# An antibody Fv against a SWIM-type domain-containing protein

The target was a SWIM-type domain-containing protein from Porticoccus sp.

Target sequence: MRVVLSIQGSSDEPYEVVFEREGEVLIGSCTCRAAQFGQICKHRILLLSGDEIYLSGSDVVKVKEQLKALVEGSDLEVELGRISELSTMKTEVDRELKKCKKHMVELLNRDL

Starting Fv, numbered sequentially along each chain: VH: EVQLVESGGGLVQPGGSLRLSCAASGFSVSEVNMSWVRQAPGKGLEWVATIWGILGFTYYLDSVKGRFTISRDSSKNTLYLQMNSLRAEDTAVYYCAPYSLAGFGYWGQGTLVTVSS VL: DIQMTQSPSSLSASVGDRVTITCKASQNIDTRVAWYQQKPGKAPKTLIYLASTLYTGVPSRFSGSGSGTDFTLTISSLQPEDFATYFCLQYNPKTSTFGQGTKVEIK

Backbone model:
């Protein structure tokens, strides 16, 4: 199973992301600079995580279905699940942090 | 403030259907992982289903697989459990809860489903 | 599937007692264990996650330990509000499994 995606980031040139699956093994490549230098490529991770930045626009439903089929039963499924657990907890932490900062600013702005 | 309110429980005959709802406030159900957990009267807790990730990966307790469907509607900020082909052993209080690295961090009040002829 | 065998199923204790509840997993689950407290007619409350991490707002008399297959919840000095049923949970993105529960009753 092979899925090729052309995505538009902040640059003028679109990135090509290719996912390939053989049995349980899921691999992926990206034409971005980080991937070309062997670094963590946000495009591959965010696409497999379903981030809306890269899944907005035409054919979103079809792309989501393709990515879901790639991931289900693959060797990356558990790790994506663990990332999702962390992301849910981070969302909760970020909300509480924002509340604390807002209250701190209210206190700093008081008159003596 | 986070709130979870389950509804849609009631009395139903074996083979019947119900749809449970979990209305959320204080967060988006499409941004967090969500689960259903049930408890038969006087019995222990049993995980039923989870939906996780923006792509909506779903997993089910073996005994409900093919009969129950977990879903969510971001426009209504609501988690659902569609229950079909109900059996007496499905009688329980059904809770919704977010699923994270902390497990099921907080829970709604529950809604009672009774499957009886 | 992963089974969680919780023991004891019930115990009687007095205020001030040290209480220990154990769970055994059917396979290695690292530290993926949470502990819950439930009072009659109420939803469960989280006490511990990742085997030993105290959930926000939980009193320090609660502690958890273990890794691999053997896990323990300890209440160092039982208080009147601690008479409840306790559950362990194994959790992962695909499946989650509760222990059978331990009822802690007034002696």
């Amino acid at each position: 199973m092979r899925v090729v995606l052309s995505i538009q980031g902040s640059s003028d040139e679109p990135y090509e992301v290719v996912f390939e699956r053989e049995g349980e093994v899921l691999i992926g490549s990206c034409t971005c600079r980080a991937a070309q230098f062997g670094q963590i490529c946000k495009h591959r991770i965010l696409l497999l995580s379903g981030d809306e930045i890269y899944l907005s626009g035409s054919d979103v439903v079809k792309v989501k279905e393709q990515l879901k089929a790639l991931v289900e039963g693959s060797d990356l499924e558990v790790e994506l699940g663990r990332i999702s657990e962390l992301s849910t907890m981070k969302t909760e932490v970020d909300r509480e942090l924002k509340k604390c900062k807002k209250h701190m600013v209210e206190l700093l702005n008081r008159d003596l | 403030e986070v709130q979870l309110v389950e509804s849609g429980g009631g009395l139903v005959q074996p083979g019947g259907s119900l749809r449970l709802s979990c209305a959320a406030s204080g967060f988006s159900v499409s941004e967090v992982n969500m689960s259903w957990v049930r408890q038969a009267p006087g019995k222990g807790l049993e995980w039923v289903a989870t939906i996780w990730g923006i792509l909506g990966f779903t997993y089910y307790l073996d005994s409900v697989k093919g009969r129950f469907t977990i879903s969510r509607d971001s426009s209504k900020n609501t988690l659902y459990l569609q229950m079909n082909s109900l059996r007496a052993e499905d009688t329980a209080v059904y809770y919704c809860a977010p699923y994270s690295l902390a497990g099921f961090g907080y829970w709604g009040q529950g809604t009672l489903v009774t499957v009886s002829s | 599937d992963i089974q969680m065998t919780q023991s004891p199923s019930s115990l009687s204790a007095s205020v001030g007692d040290r209480v220990t509840i154990t769970c055994k997993a059917s396979q290695n689950i690292d530290t993926r264990v949470a502990w819950y407290q439930q009072k009659p007619g109420k939803a469960p409350k989280t006490l511990i996650y990742l085997a030993s991490t105290l959930y926000t707002g939980v009193p320090s008399r609660f502690s958890g330990s273990g890794s691999g297959t053997d896990f323990t919840l300890t209440i160092s000095s039982l208080q009147p509000e601690d008479f409840a049923t306790y559950f362990c949970l194994q959790y992962n993105p695909k499946t989650s499994t509760f222990g059978q529960g331990t009822k802690v009753e007034i002696k």

All structures and binding effects described here were computed, and however plausible they seem, none was measured.

## The heavy-chain loops and the light-chain edge

The first mutant combined heavy-chain G26T + I54F. Gly26, in CDR-H1, had only grazed the target's Arg95, while Ile54, in CDR-H2, lay against the target's Gly50. The pair outperformed the starting design in silico by a wide margin and became the running best. Thr26 now rested on Arg95, Phe54 covered Ser49 as well as Gly50, and heavy-chain Val32 reached the target's Thr91. Larger side chains probably buried more surface, although this mutant alone could not divide the credit.

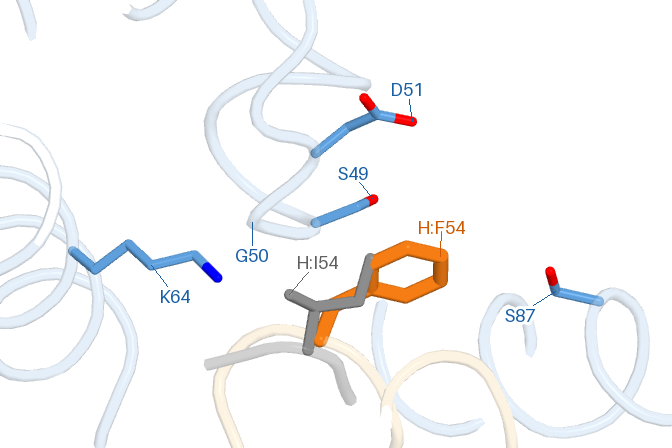
Heavy-chain I54F near target Ser49, Gly50 and Lys64, with the old side chain gray, the new one orange and target residues blue. Each close-up shows one of several predicted models, with close polar atoms joined by dashes; the text follows the consensus of the predictions, so the two can differ.

Heavy-chain T26I + light-chain R32D altered the threonine on target Arg95 and a CDR-L1 arginine that formed a salt bridge with target Glu85, close to the like-charged Arg82. This mutant underperformed in silico. Ile26 kept its contact, and heavy-chain Tyr106 gained a hydrogen bond to target Glu96, but Asp32 had no steady partner. The lost salt bridge was a plausible cause, though neither swap was tested alone.

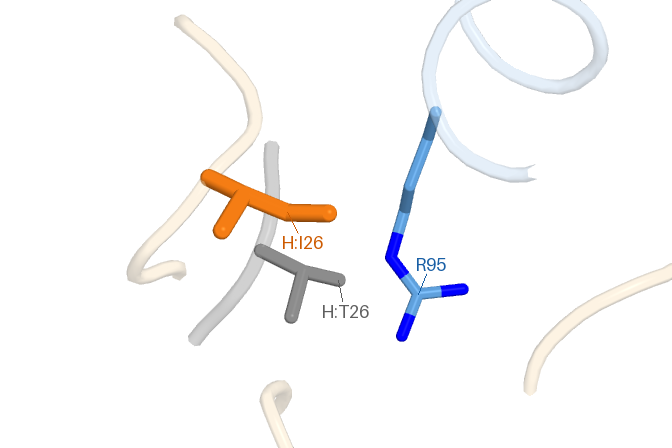
Heavy-chain T26I beside target Arg95.

Heavy-chain N33K replaced a CDR-H1 asparagine that nestled against target Ser84, hydrogen-bonding to it and, through the backbone, to Thr88. In silico, the mutant fell far short of the running best. No reliable binding mode emerged, suggesting that a long, charged lysine could not fit a site suited to a short, neutral amide.

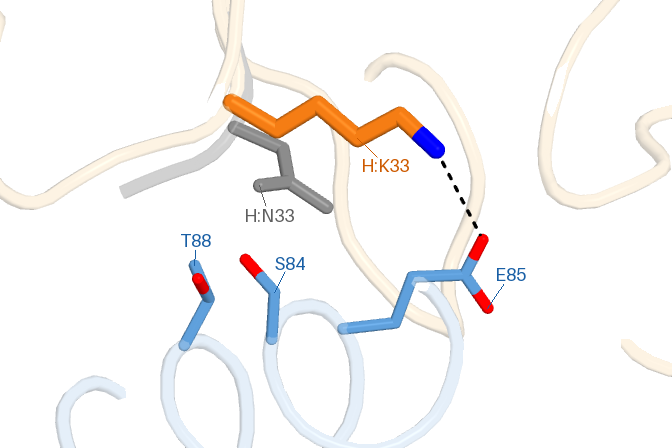
Heavy-chain N33K with target Ser84, Glu85 and Thr88.

In CDR-L3, light-chain K94R exchanged a lysine that lay against target Glu77 and formed a salt bridge with it. The computed performance was essentially unchanged, and the lysine was kept. Arg94 only brushed Glu77 and Val78, so the original ion pair apparently contributed little.

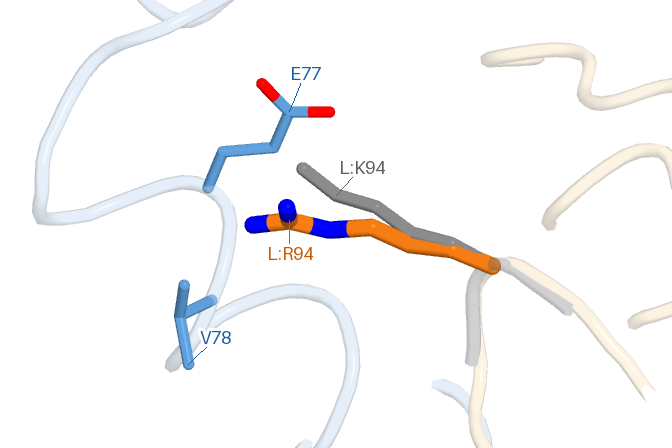
Light-chain K94R near target Glu77 and Val78.

## CDR-H3 and the helix around Glu85

Heavy-chain L101Y changed a residue that touched target Met89 and shared a backbone-to-backbone hydrogen bond with Glu85. It outperformed the running best in silico and was carried forward. Tyr101 preserved that bond and spread across Glu85, Leu86 and Met89, its broad ring presumably covering more of this partly hydrophobic helix face.

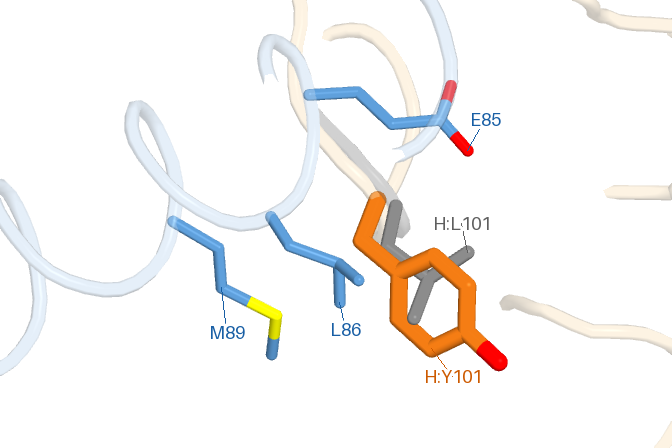
Heavy-chain L101Y against target Glu85, Leu86 and Met89.

Heavy-chain S100D + light-chain P93T involved a serine tucked against target Thr88 and Met89 and a proline resting on Gly81 and Glu85. Together the swaps underperformed badly in silico. Asp100 kept the serine's contacts but brought a negative charge close to target Glu92, while Thr93 retained only Gly81. Heavy-chain Phe54, which in the running best also reached target Leu80, Ile83 and Ser84, withdrew from those residues. Repulsion and poorer packing could both have contributed.

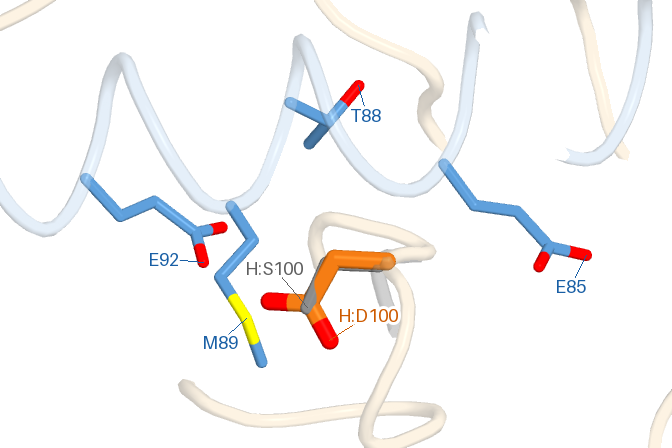
Heavy-chain S100D among target Glu85, Thr88, Met89 and Glu92.

Heavy-chain G56Q + S100G removed that serine's side chain and enlarged a CDR-H2 glycine whose backbone hydrogen-bonded to target Lys68. Here the in silico underperformance was also large. Gln56 kept the bond, but Gly100 merely skimmed Glu85. Heavy-chain Val32 lost target Thr91, Asn33 lost its bond to Thr88, and Phe54 moved from Leu80 toward Gly50, Glu52 and Lys64. Either swap might have unsettled the loops.

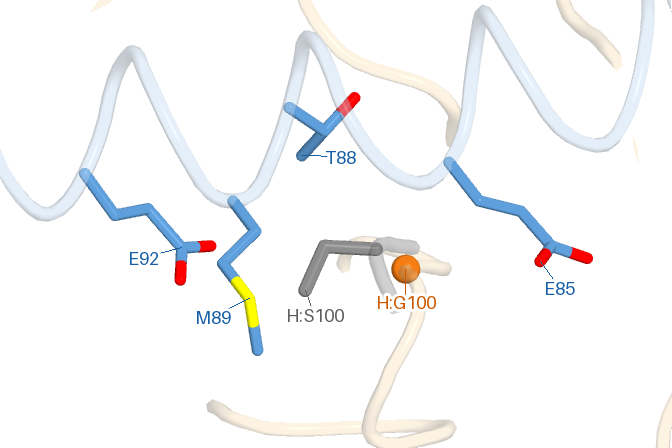
Heavy-chain S100G with target Glu85, Thr88, Met89 and Glu92.

Heavy-chain S100F, on its own, put an aromatic ring where the serine met target Thr88 and Met89. The mutant heavily underperformed in silico, and its placement on the target could not be predicted with confidence. The space between CDR-H3 and the helix was probably too tight for phenylalanine.

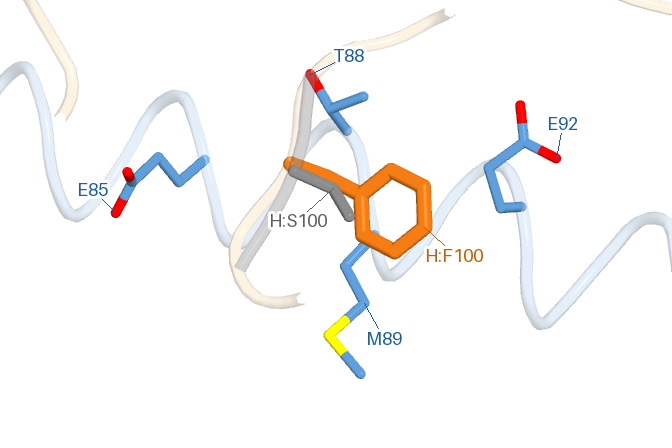
Heavy-chain S100F near target Thr88, Met89 and Glu92.

## CDR-H2 and its neighbours

Heavy-chain F54I restored the starting residue in place of a ring that contacted target Ser49, Leu80, Ile83, Ser84 and Ser87. The reversion underperformed the running best in silico. Ile54 reached only Gly50, and the adjacent heavy-chain Leu55 lost target Leu48 and Ser49. This single swap showed that phenylalanine mattered in its own right, probably because it could span the gap from Ser49 to the helix bearing Leu80 and Ile83.

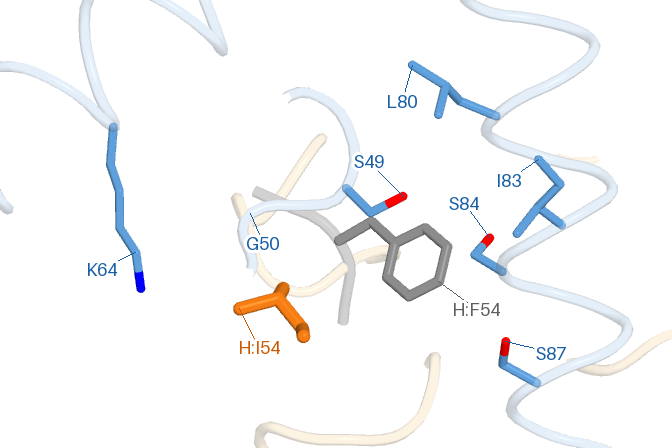
Heavy-chain F54I with target Ser49, Gly50, Leu80, Ile83 and Ser84.

Heavy-chain V32Y enlarged the CDR-H1 valine that sat on target Thr88 and Thr91. In silico it underperformed. Tyr32 kept those contacts and added Glu92, while heavy-chain Ala102 came to touch target Met89. The contacts therefore did not explain the decline, and more of them did not guarantee a better design.

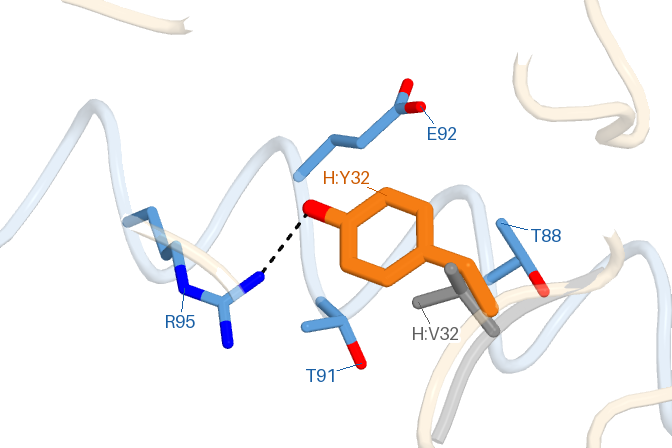
Heavy-chain V32Y beside target Thr88, Thr91, Glu92 and Arg95.

Heavy-chain G56A added just a methyl group to the glycine bonded through its backbone to target Lys68. The result was an underperformance in silico. The bond survived, and heavy-chain Asn33 and Trp52 gained contacts with target Ser84, but Phe54 slid from Leu80, Ile83 and Ser84 toward Gly50. Glycine may have allowed a backbone turn that positioned the ring, which would also fit the shift seen in the Gln56 mutant.

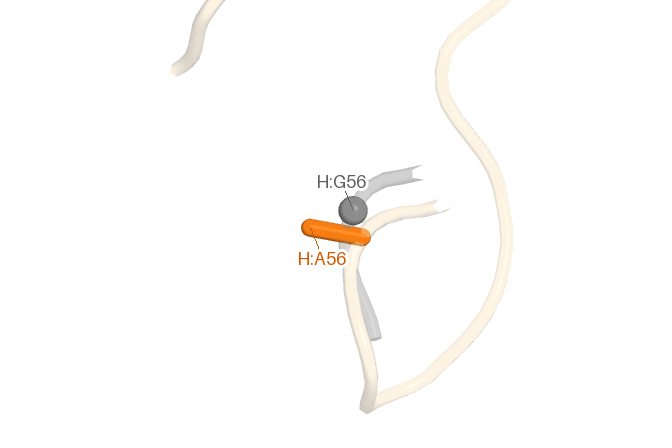
Heavy-chain G56A, with no target residue near enough to be drawn.

Heavy-chain L55D + light-chain Y49F changed a leucine lodged among target Leu48, Ser49, Lys64 and Leu67, together with a framework tyrosine lying on target Met89. The combination underperformed severely in silico and yielded no dependable model of the complex. Placing a carboxylate among leucines seemed more disruptive than removing a tyrosine hydroxyl, but the swaps were not separated.

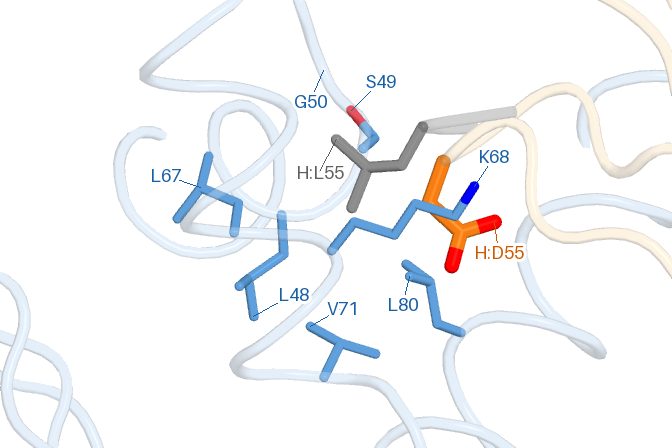
Heavy-chain L55D, laid onto the earlier design's pose, among target Leu48, Ser49, Leu67 and Val71.

## The surface from Glu72 to Met89

Heavy-chain Y99A + light-chain K94Q removed a tyrosine that leaned on and hydrogen-bonded to target Glu85, along with the lysine paired with Glu77. The mutant roughly matched the running best in silico and was not adopted. Ala99 scarcely reached Glu85 and Thr88, and Gln94 was only marginally in touch with Glu77 and Val78. Both polar interactions appeared dispensable, perhaps because water could satisfy those groups about as well.

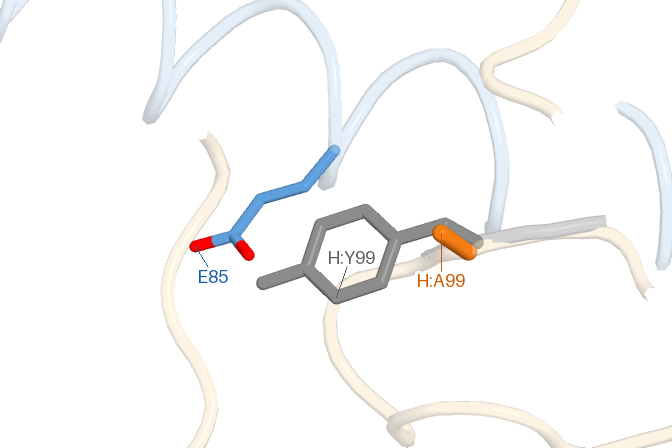
Heavy-chain Y99A beside target Glu85.

Heavy-chain F57R + Y101I replaced a CDR-H2 ring lying across target Lys68, Val71 and Glu72, and the CDR-H3 ring on Glu85, Leu86 and Met89. This pair underperformed by a wide margin in silico. Ile101 retained the tyrosine's contacts. Arg57 formed salt bridges with Glu72 and Glu77 but gave up Lys68 and Val71, while heavy-chain Phe54 lost target Ser49, Leu80 and Ile83. The new ion pairs apparently could not repay the disrupted CDR-H2 packing, though a cost from Ile101 could not be excluded.

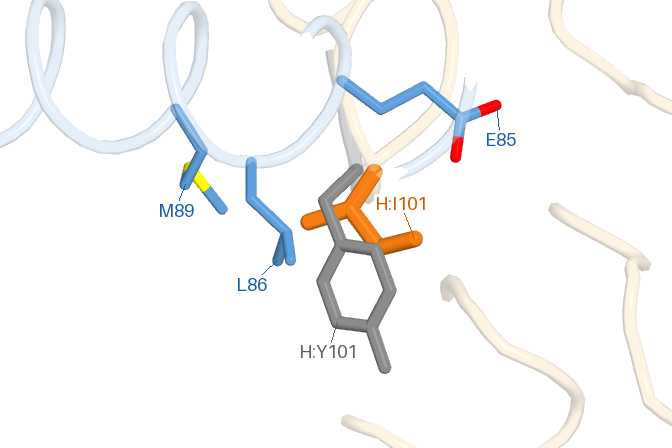
Heavy-chain Y101I against target Glu85, Leu86 and Met89.

Heavy-chain G53L introduced a side chain at a CDR-H2 position that had made no consistent contact with the target. It outperformed the running best in silico and took its place. Leu53 settled against target Ser84, and heavy-chain Phe57 gained Leu80, although Phe54 let go of Ser87. The leucine probably filled an empty space while leaving the loop's main hydrophobic contacts intact.

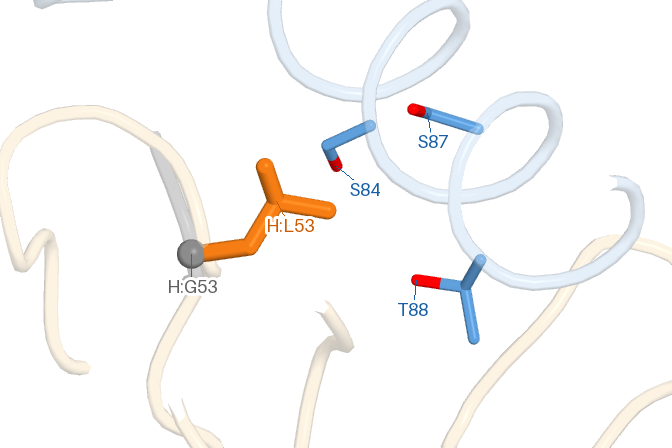
Heavy-chain G53L near target Ser84, Ser87 and Thr88.

With Leu53 present, heavy-chain Y101L reverted the tyrosine that covered target Glu85, Leu86 and Met89. The two designs were about level in silico, and tyrosine stayed. Leu101 lost Leu86 but kept the other contacts and the backbone bond to Glu85, while heavy-chain Ser100 gained a hydrogen bond to target Glu92. That bond may have compensated, or the improved CDR-H2 may have made the ring less important. Tyrosine's earlier advantage thus seemed to depend on context.

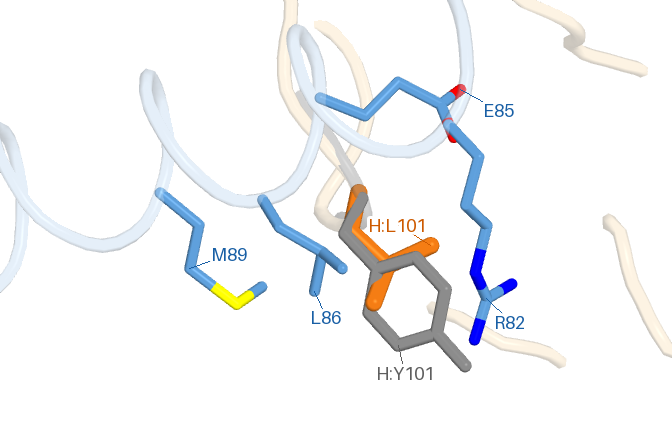
Heavy-chain Y101L with target Arg82, Glu85, Leu86 and Met89.

Heavy-chain F54H + light-chain R32D altered the ring on target Ser49, Leu80, Ile83 and Ser84, and the arginine paired with target Glu85. The mutant greatly underperformed in silico. Asp32 this time formed a salt bridge with Arg82, but His54 touched only Gly50, heavy-chain Leu55 lost target Leu67, and Phe57 lost Leu80. A smaller, more polar ring probably suited the hydrophobic patch poorly, echoing the retreat of Ile54, although the charge reversal may have shared the blame.

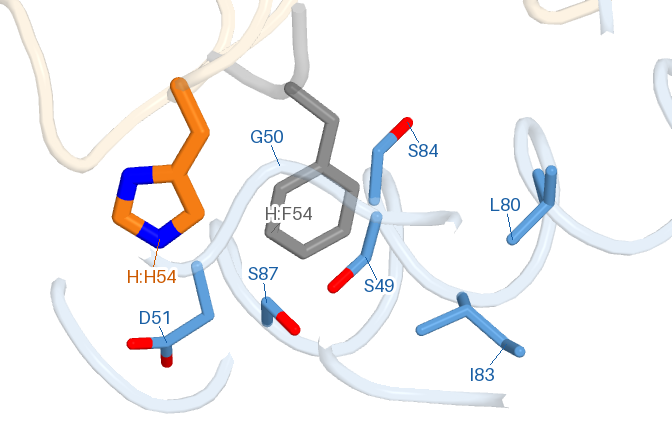
Heavy-chain F54H with target Ser49, Gly50, Leu80, Ile83 and Ser84.

## The interface as a whole

The best design overall carried heavy-chain G26T + G53L + I54F + L101Y and an unchanged light chain. It far outperformed the starting design in silico, and its interface was predicted with confidence.

Final sequence: VH: EVQLVESGGGLVQPGGSLRLSCAASTFSVSEVNMSWVRQAPGKGLEWVATIWLFLGFTYYLDSVKGRFTISRDSSKNTLYLQMNSLRAEDTAVYYCAPYSYAGFGYWGQGTLVTVSS VL: DIQMTQSPSSLSASVGDRVTITCKASQNIDTRVAWYQQKPGKAPKTLIYLASTLYTGVPSRFSGSGSGTDFTLTISSLQPEDFATYFCLQYNPKTSTFGQGTKVEIK

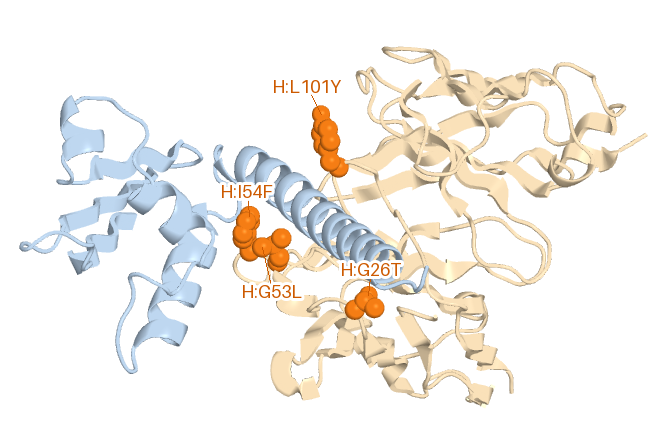
The final complex, with the target pale blue, the binder pale orange and the side chains that differ from the start as orange spheres.

The predictions favored, above all, a hydrophobic CDR-H2. Heavy-chain Trp52, Leu53, Phe54, Leu55 and Phe57 together covered the target's Ser49, Leu67, Val71, Leu80, Ile83 and Ser84. Single swaps supported leucine at 53, phenylalanine at 54 and glycine at 56, the last probably for loop shape. Trp52 and the nearby Tyr59, which hydrogen-bonded to target Glu77, were never varied.

Along the target helix from Ser84 to Glu92, the predictions favored compact, neutral residues at heavy-chain positions 32, 33 and 100, namely valine, asparagine and serine. Heavy-chain position 101 suited tyrosine or, with Leu53 present, leucine, each lying on target Met89 and bonding through the backbone to Glu85. Light-chain Arg32 seemed worth keeping opposite Glu85, though it was only changed alongside other swaps. Heavy-chain Tyr99 and light-chain Lys94 appeared replaceable, and the value of heavy-chain Thr26 remained unresolved, since its Arg95 contact was not steady in the final model.

The predictions argued against bulk at heavy-chain positions 32, 33 and 100 and against any side chain at 56. Less certainly, they also disfavored an acid beside target Glu92 and polar or charged replacements for the hydrophobic CDR-H2 residues, even where these offered new salt bridges.